User: The target is the redox-sensing transcriptional repressor Rex, from Actinomycetota.

Target sequence: MANNLKIKRIPPTTVARLPLYFRCLQAIQNRNVDSISSFELAELTGHNAAQLRKDLSYLGEFGTRGVGYDVNELTHQIGKWLGVAKVRTVAIVGAGHLGQALCNYKRFSDKGFRVVAIYDNDRAKIGQEIAGVKIKNFDDFFLDASFQIDVAIIATPAESAQDVVDELVAAGVKSILNFAPTKIEVGVGVCIRNVDFLTELQIMGFHLASVDHGLSSDCCK

Starting minibinder sequence: MDPDNEVYERLARTMSRAEFVPLLLDQLERVERGISERYARRFAAAGEDDYPEIEREFAEALGRAIERHARRLRRFEAALEEERRRRRRR

Structure prediction before any mutation:
Amino acid sequence: MANNLKIKRIPPTTVARLPLYFRCLQAIQNRNVDSISSFELAELTGHNAAQLRKDLSYLGEFGTRGVGYDVNELTHQIGKWLGVAKVRTVAIVGAGHLGQALCNYKRFSDKGFRVVAIYDNDRAKIGQEIAGVKIKNFDDFFLDASFQIDVAIIATPAESAQDVVDELVAAGVKSILNFAPTKIEVGVGVCIRNVDFLTELQIMGFHLASVDHGLSSDCCK
Amino acid sequence: MDPDNEVYERLARTMSRAEFVPLLLDQLERVERGISERYARRFAAAGEDDYPEIEREFAEALGRAIERHARRLRRFEAALEEERRRRRRR
């Protein structure tokens, strides 16, 4: 809540410049450029880099010193403030504990993502609702014309994850976030990011086992 | 309505088997192409000693895809039969 109050007090002159920043960023994004320096963006907009950095600082903490801004993230955040942000649809595959927690994760909407579907093959789960989204049978994903899916999140067991991804890619999904603890292979034109959530928990388990035996552990540094 | 079969029941009210089968086969062909491309890269990166294992994994992946699509067809055919029974009762 405190960050929202800061964001609500953006100077009018900064607000007036945001549409130009947004249009320039969209053009850069359309050329598949992943990052841009404040100097480069300032030149495209006709403003100086110090002004641009100050303007963007009102919207949040962006960029890495010496590296620049993530174009996709910056474009999204400016678009959100202008009320023109494109909401990206998310399907979650796997309605176990992790999949249900991800479905309830409210910060997706802060980044312009909306969970529109959750899938599982477990008949006991199909038909139940999580956060207003009905669990559907994954076998039917390729026939589900209700949604265009921008990102699929894989929260299945390891042994089914590659088969699930093969089906999603065949149905046209281009962006995949994998939480399953296995290496997933995809073809050209599909973006995959792997999240090793379970390894992080195992590191915490090693720490707890060390404490139980009276040992110290540096895994939490 | 059975929530886990809702899609097939909807399709059976508006689509014949002759219309559904090409849709299903198109999906299977895309899945098979994706699997084939993935394994082509694995063969290209592997030594000959690994080929038998890679071939077995490839055959298993294709087999699972074919079986999944066969199951989808059986589900659609069951939904069609139920729709035919419902129409006769009308």

All structures and outcomes here are computed, not measured.

How does the binder variant Leu23Phe/Arg64Val/Arg68Glu fare against the starting design, our baseline?

Reply: It is predicted to fare far worse, with no reliable placement on the target. In binder helix 3, Arg64 and Arg68 had formed salt bridges with target Asp163 and Glu167. Valine removes one positive charge and glutamate reverses the other, which probably suits this acidic surface poorly. Leu23 only grazed target Phe142, and the effect of enlarging it cannot be separated out.

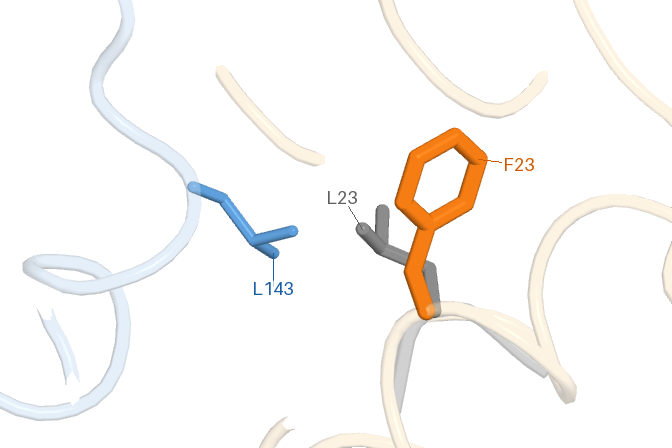
Leu23Phe near target Leu143, overlaid on the earlier pose, with the old side chain gray, the new one orange and target residues blue. Throughout, dashed lines are the polar contacts of just the one model drawn; only those that persist from model to model count as bonds in the text.

User: If Gln27His were the only difference from the baseline, would binding remain the same?

Reply: No, it is predicted to increase. In binder helix 2, histidine keeps glutamine's hydrogen bond to target Glu167 and its contacts with Phe142 and Ala170, and also reaches Ala171. A flat, polar ring seems to suit this partly hydrophobic spot. His27 joins the baseline.

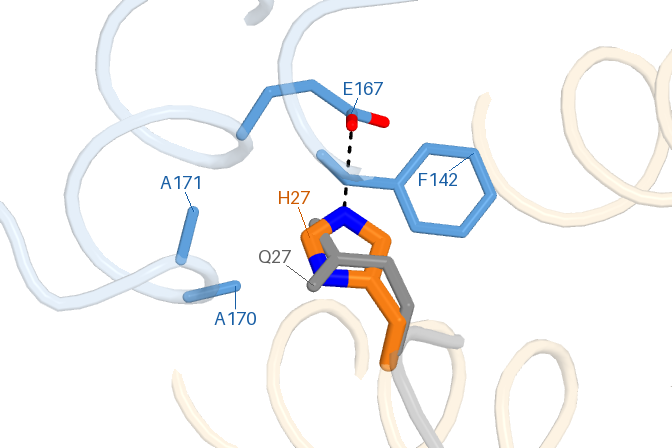
Gln27His with target Phe142, Glu167, Ala170 and Ala171.

User: Is complex formation favoured or disfavoured by Arg38Tyr?

Reply: Strongly disfavoured in the prediction, which finds no convincing docking. Arg38, in binder helix 2, lies against target Gln162 and Glu185 and forms a salt bridge with Asp166. Tyrosine is neutral and stiffer, so it probably cannot replace that reach and charge.

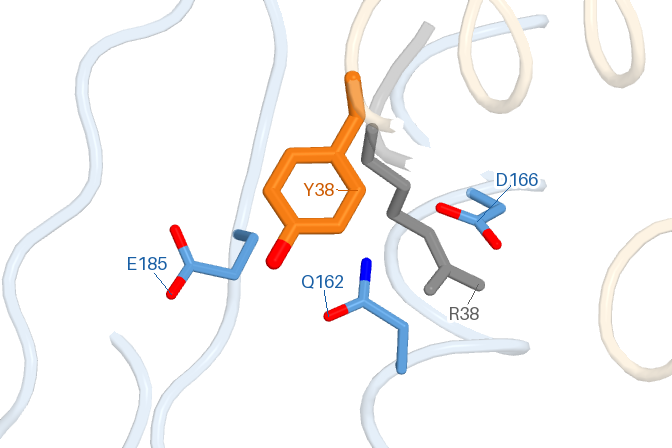
Arg38Tyr with target Gln162, Asp166 and Glu185.

User: Would Gly34Ile/Arg88Gly bind weaker than the baseline, or stronger?

Reply: Stronger, by prediction. Gly34 in binder helix 2 made no lasting contact, whereas isoleucine rests against target Asp166, Val169 and Ala170. Position 88, in the binder's tail, stays off the target. Filling the gap at 34 is the likelier cause, though it is not isolated. Both swaps carry forward.

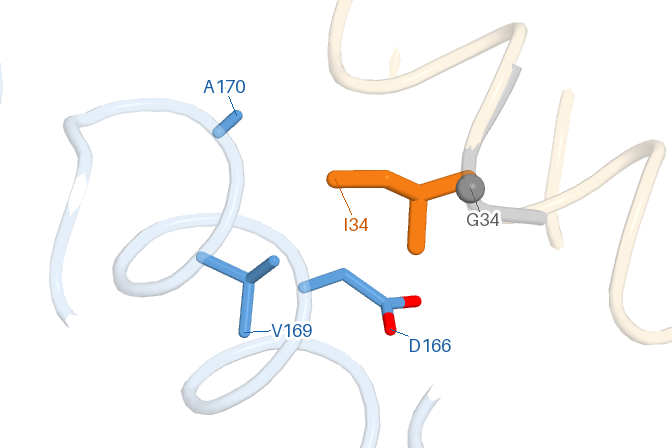
Gly34Ile with target Asp166, Val169 and Ala170.

User: How does Phe20Leu/Ile35Thr/Arg72His compare with the baseline?

Reply: Its predicted binding is much worse. In binder helix 2, Leu20 only brushes target Leu143, which phenylalanine had covered, and position 35 still skims Asp166. In helix 3, His72 still touches target Asp139 and Phe142 but loses arginine's salt bridges to Asp139 and Glu167. Binder Arg68 and Arg75 also lose bridges. Both packing and charge losses may contribute.

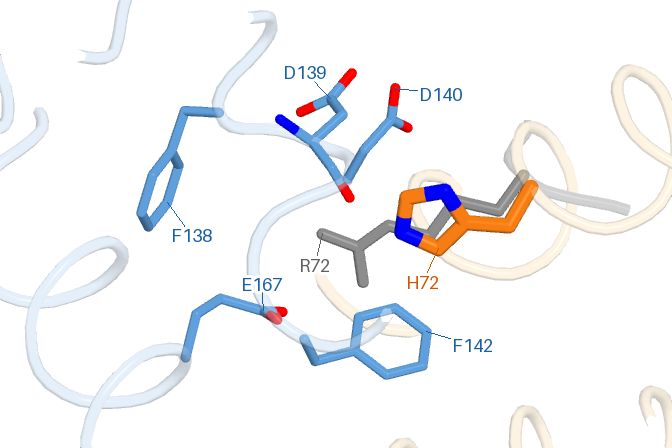
Arg72His with target Phe138, Asp139, Asp140, Phe142 and Glu167.

User: With Arg90Asn alone, would binding remain the same?

Reply: Yes, it is expected to stay about the same. This is the binder's last residue, and neither side chain holds on to the target. The baseline keeps Arg90.

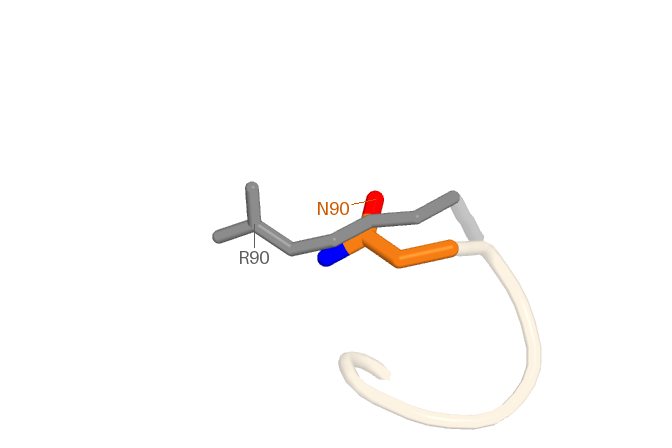
Arg90Asn, with no target residue close enough to draw.

User: Does Ile34Lys/Ile35Met favour or disfavour the complex?

Reply: It is predicted to disfavour it heavily. Binder Lys34 keeps the contact with target Val169 but gives up Asp166 and Ala170, while Met35 hardly engages Asp166, much like isoleucine. Binder Phe20 also leaves target Leu143, and new contacts near Glu185 and Val186 do not compensate. Position 34 may need a hydrophobic side chain despite the nearby acid.

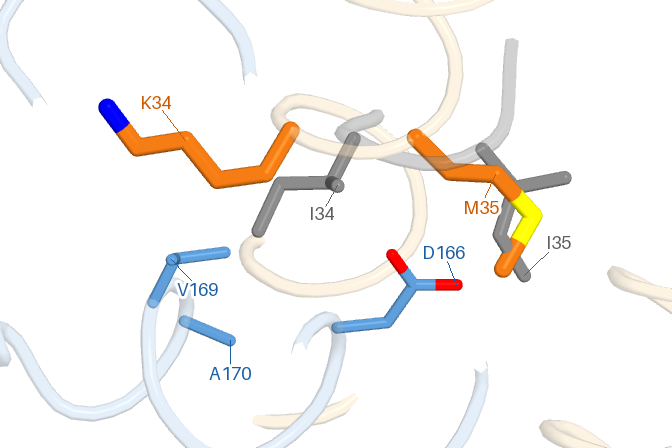
Ile34Lys/Ile35Met with target Asp166, Val169 and Ala170.

User: Would Glu48Pro/Ile66Arg/Arg87Thr bind weaker or stronger?

Reply: The prediction is stronger. All three sit in binder helix 3, without steady target contact before or after. Elsewhere, binder Asp4 gains a hydrogen bond to target Asn137, but the contacts do not really explain the improvement. All three swaps enter the baseline.

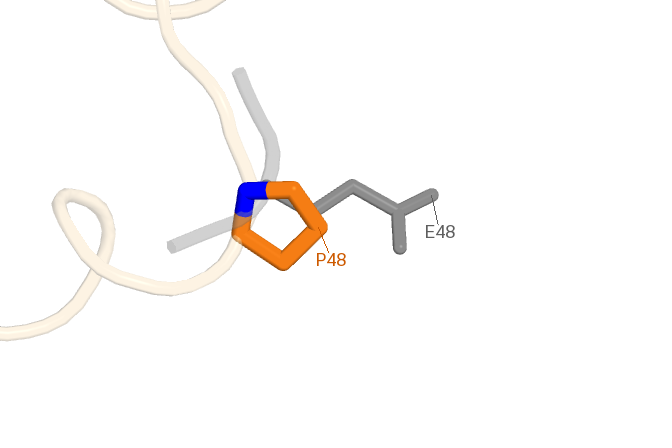
Glu48Pro, with no target residue within drawing range.

User: How does Leu24Ile/Phe58Arg fare?

Reply: About equally, in the prediction. In binder helix 2, Ile24 meets target Phe142 as leucine did, and position 58 in helix 3 stays clear of the target. Small gains around target Ile126, Asp140 and Leu143 may offset lost salt bridges to Asp139. The baseline stands.

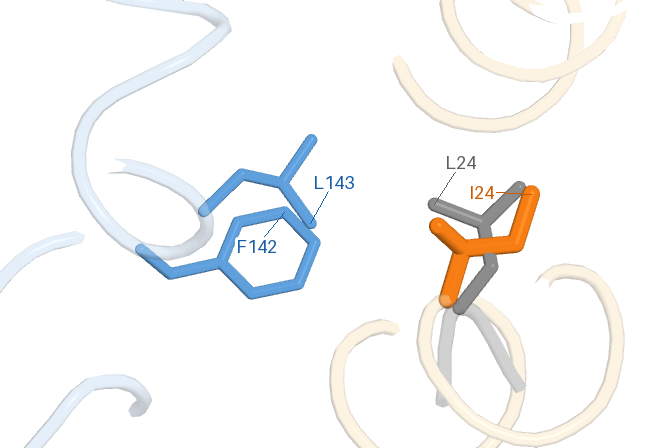
Leu24Ile with target Phe142 and Leu143.

User: Would Arg30His/Arg38Tyr/Arg71Pro leave binding unchanged?

Reply: No, predicted binding drops sharply, and the binder finds no dependable position. Its Arg30 had hydrogen-bonded to the backbone of target Ala170, Arg38 had paired with Asp166, and Arg71 with Asp139. Proline may also disrupt helix 3. Arg38Tyr was already very damaging alone, so this says little about the other swaps.

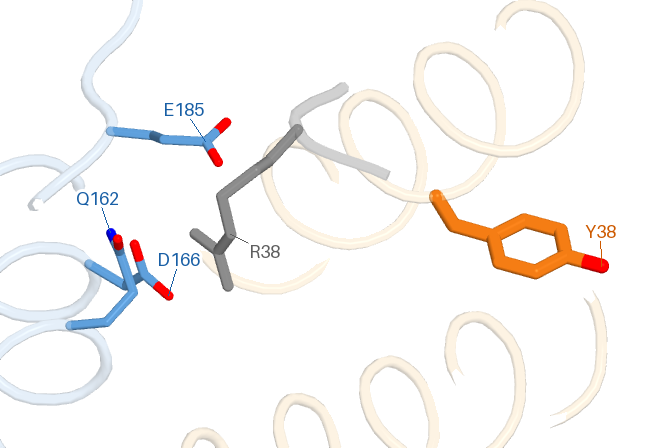
Arg38Tyr overlaid on the earlier pose, with target Gln162, Asp166 and Glu185.

User: Is complex formation favoured or disfavoured by Tyr8Leu/Leu24His?

Reply: Neither, according to the prediction. In binder helix 1, Leu8 keeps tyrosine's contact with target Asp140 but loses Leu143, while His24 still lies against Phe142. Binder Glu6 gains a salt bridge to target Lys134, possibly compensating. Neither swap is kept.

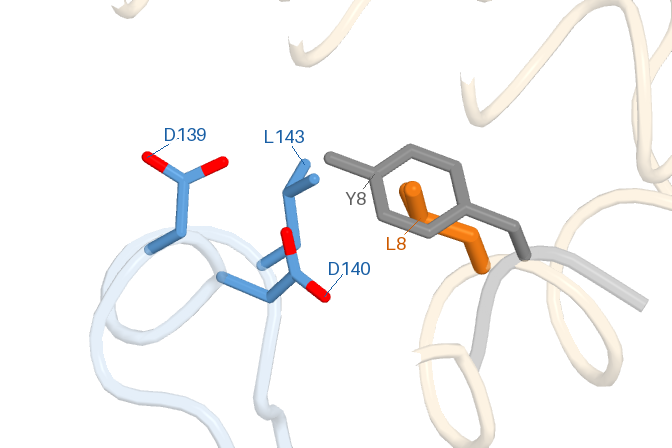
Tyr8Leu with target Asp139, Asp140 and Leu143.

User: Would Ile34Leu bind weaker or stronger?

Reply: Probably neither, as the predictions are roughly equal. Leucine covers the same target residues, Asp166, Val169 and Ala170, suggesting that hydrophobic bulk matters more here than branching. The binder keeps Ile34.

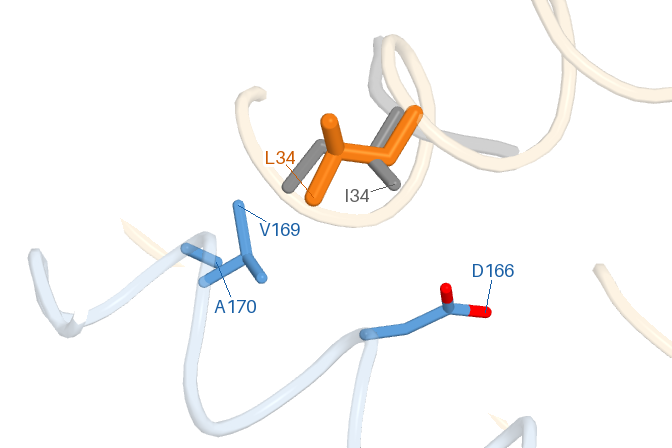
Ile34Leu with target Asp166, Val169 and Ala170.

User: How does Arg68Glu fare by itself?

Reply: Far worse, by prediction. Binder Arg68 bridges target Asp163 and Glu167. Glutamate loses those pairings and puts a negative charge near target Asp139, so attraction probably turns to repulsion. This swap could alone account for much of the first variant's loss.

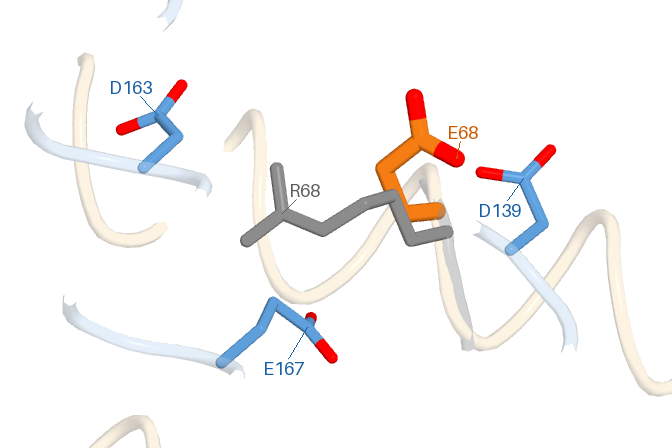
Arg68Glu with target Asp139, Asp163 and Glu167.

User: If Leu11Met were the only change, would binding remain the same?

Reply: Yes, the computed binding is about the same. In binder helix 1, methionine only skims target Leu143, where leucine sat closely. That contact appears to be a minor one, and Leu11 stays.

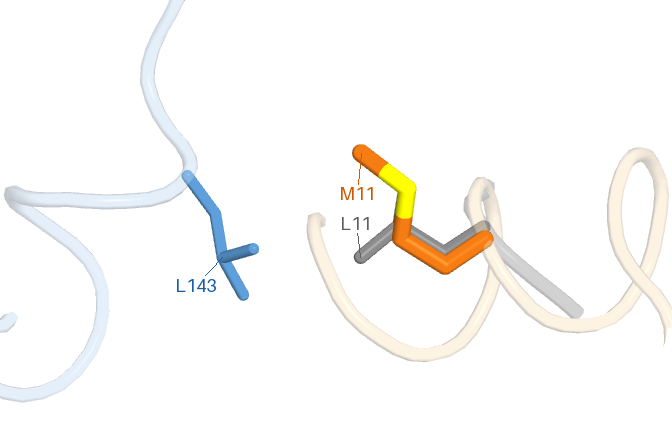
Leu11Met with target Leu143.

User: Is the complex favoured or disfavoured by Asp2Glu/Leu11Tyr?

Reply: Neither, as modelled. Near the binder's N-terminus, the longer Glu2 forms a salt bridge with target Arg123, where Asp2 has no steady contact in the baseline. Tyr11 keeps the contact with target Leu143 and adds a hydrogen bond to its backbone. These extra contacts bring no clear gain, so neither swap is adopted.

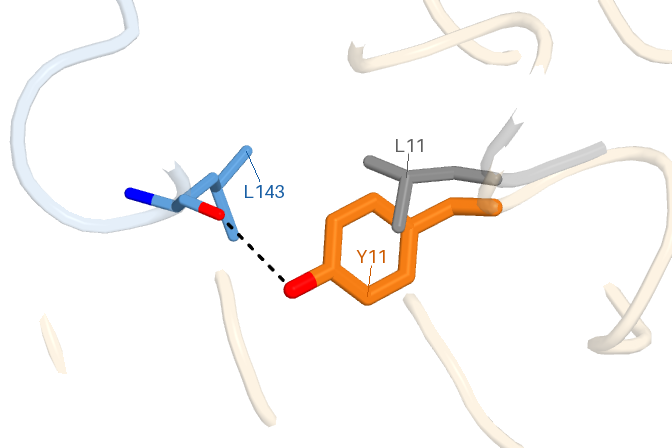
Leu11Tyr with target Leu143.

User: Would Asp4Ser/Ile35Lys/Arg72Gln bind weaker or stronger?

Reply: It is expected to bind about equally, so the baseline holds. Binder Ser4 loses aspartate's bonds to target Arg123 and Asn137. Gln72 keeps the hydrogen bond to the backbone of target Asp139 but loses arginine's salt bridges and packing. Binder Lys35, however, forms new bridges with target Asp163 and Asp166, which may compensate. So losing Arg72 is not always costly, and need not explain the earlier drop with His72.

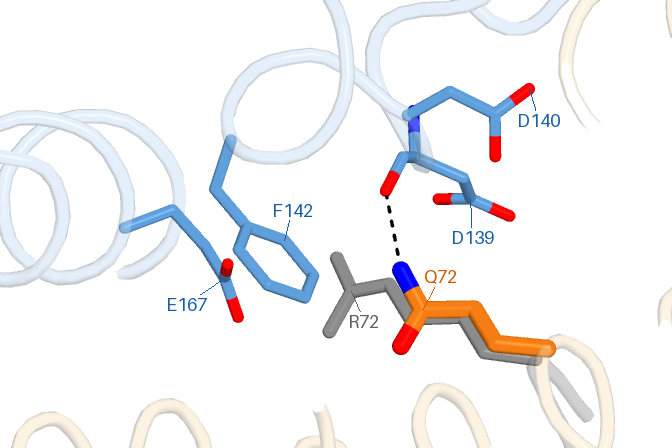
Arg72Gln with target Asp139, Asp140, Phe142 and Glu167.

User: Which design is best overall?

Reply: The one carrying Gln27His/Gly34Ile/Glu48Pro/Ile66Arg/Arg87Thr/Arg88Gly. It is predicted to bind far better than the start, with a confidently modelled interface.

Final sequence: MDPDNEVYERLARTMSRAEFVPLLLDHLERVERIISERYARRFAAAGPDDYPEIEREFAEALGRARERHARRLRRFEAALEEERRRTGRR

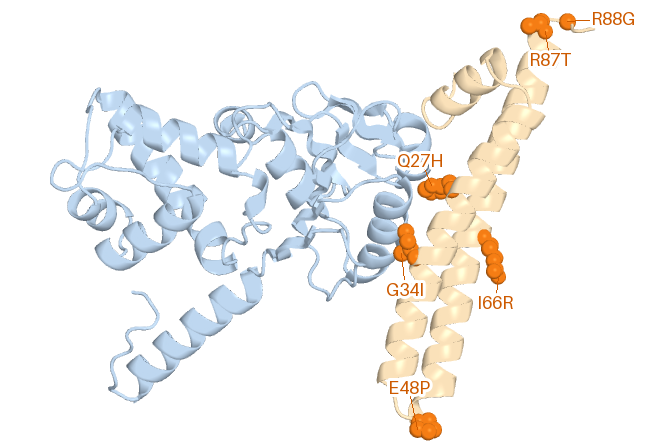
The whole final complex, with the target pale blue, the binder pale orange and side chains that differ from the start as orange spheres.

User: What does this target want from a binder?

Reply: The predictions favour positive charge facing its acidic surface. The clearest cases are binder Arg38, pairing with target Asp166, and Arg68, pairing with Asp163 and Glu167. Binder Arg64, Arg71, Arg72 and Arg75 extend this network across target Asp163, Glu167, Asp139 and Asp140, though none was changed alone.

They also favour close packing from binder helix 2: histidine at 27 between target Phe142, Glu167 and Ala170, and isoleucine or leucine at 34 against Val169 and Ala170. Binder Phe20 on target Leu143 is probably worth keeping. Binder positions 8, 11 and 24 tolerate the swaps tried, and extra contacts near the N-terminus bring no clear gain.

The predictions argue against glutamate at binder position 68 and tyrosine at 38 and, less certainly, against lysine at 34 or stripping salt bridges without replacing them.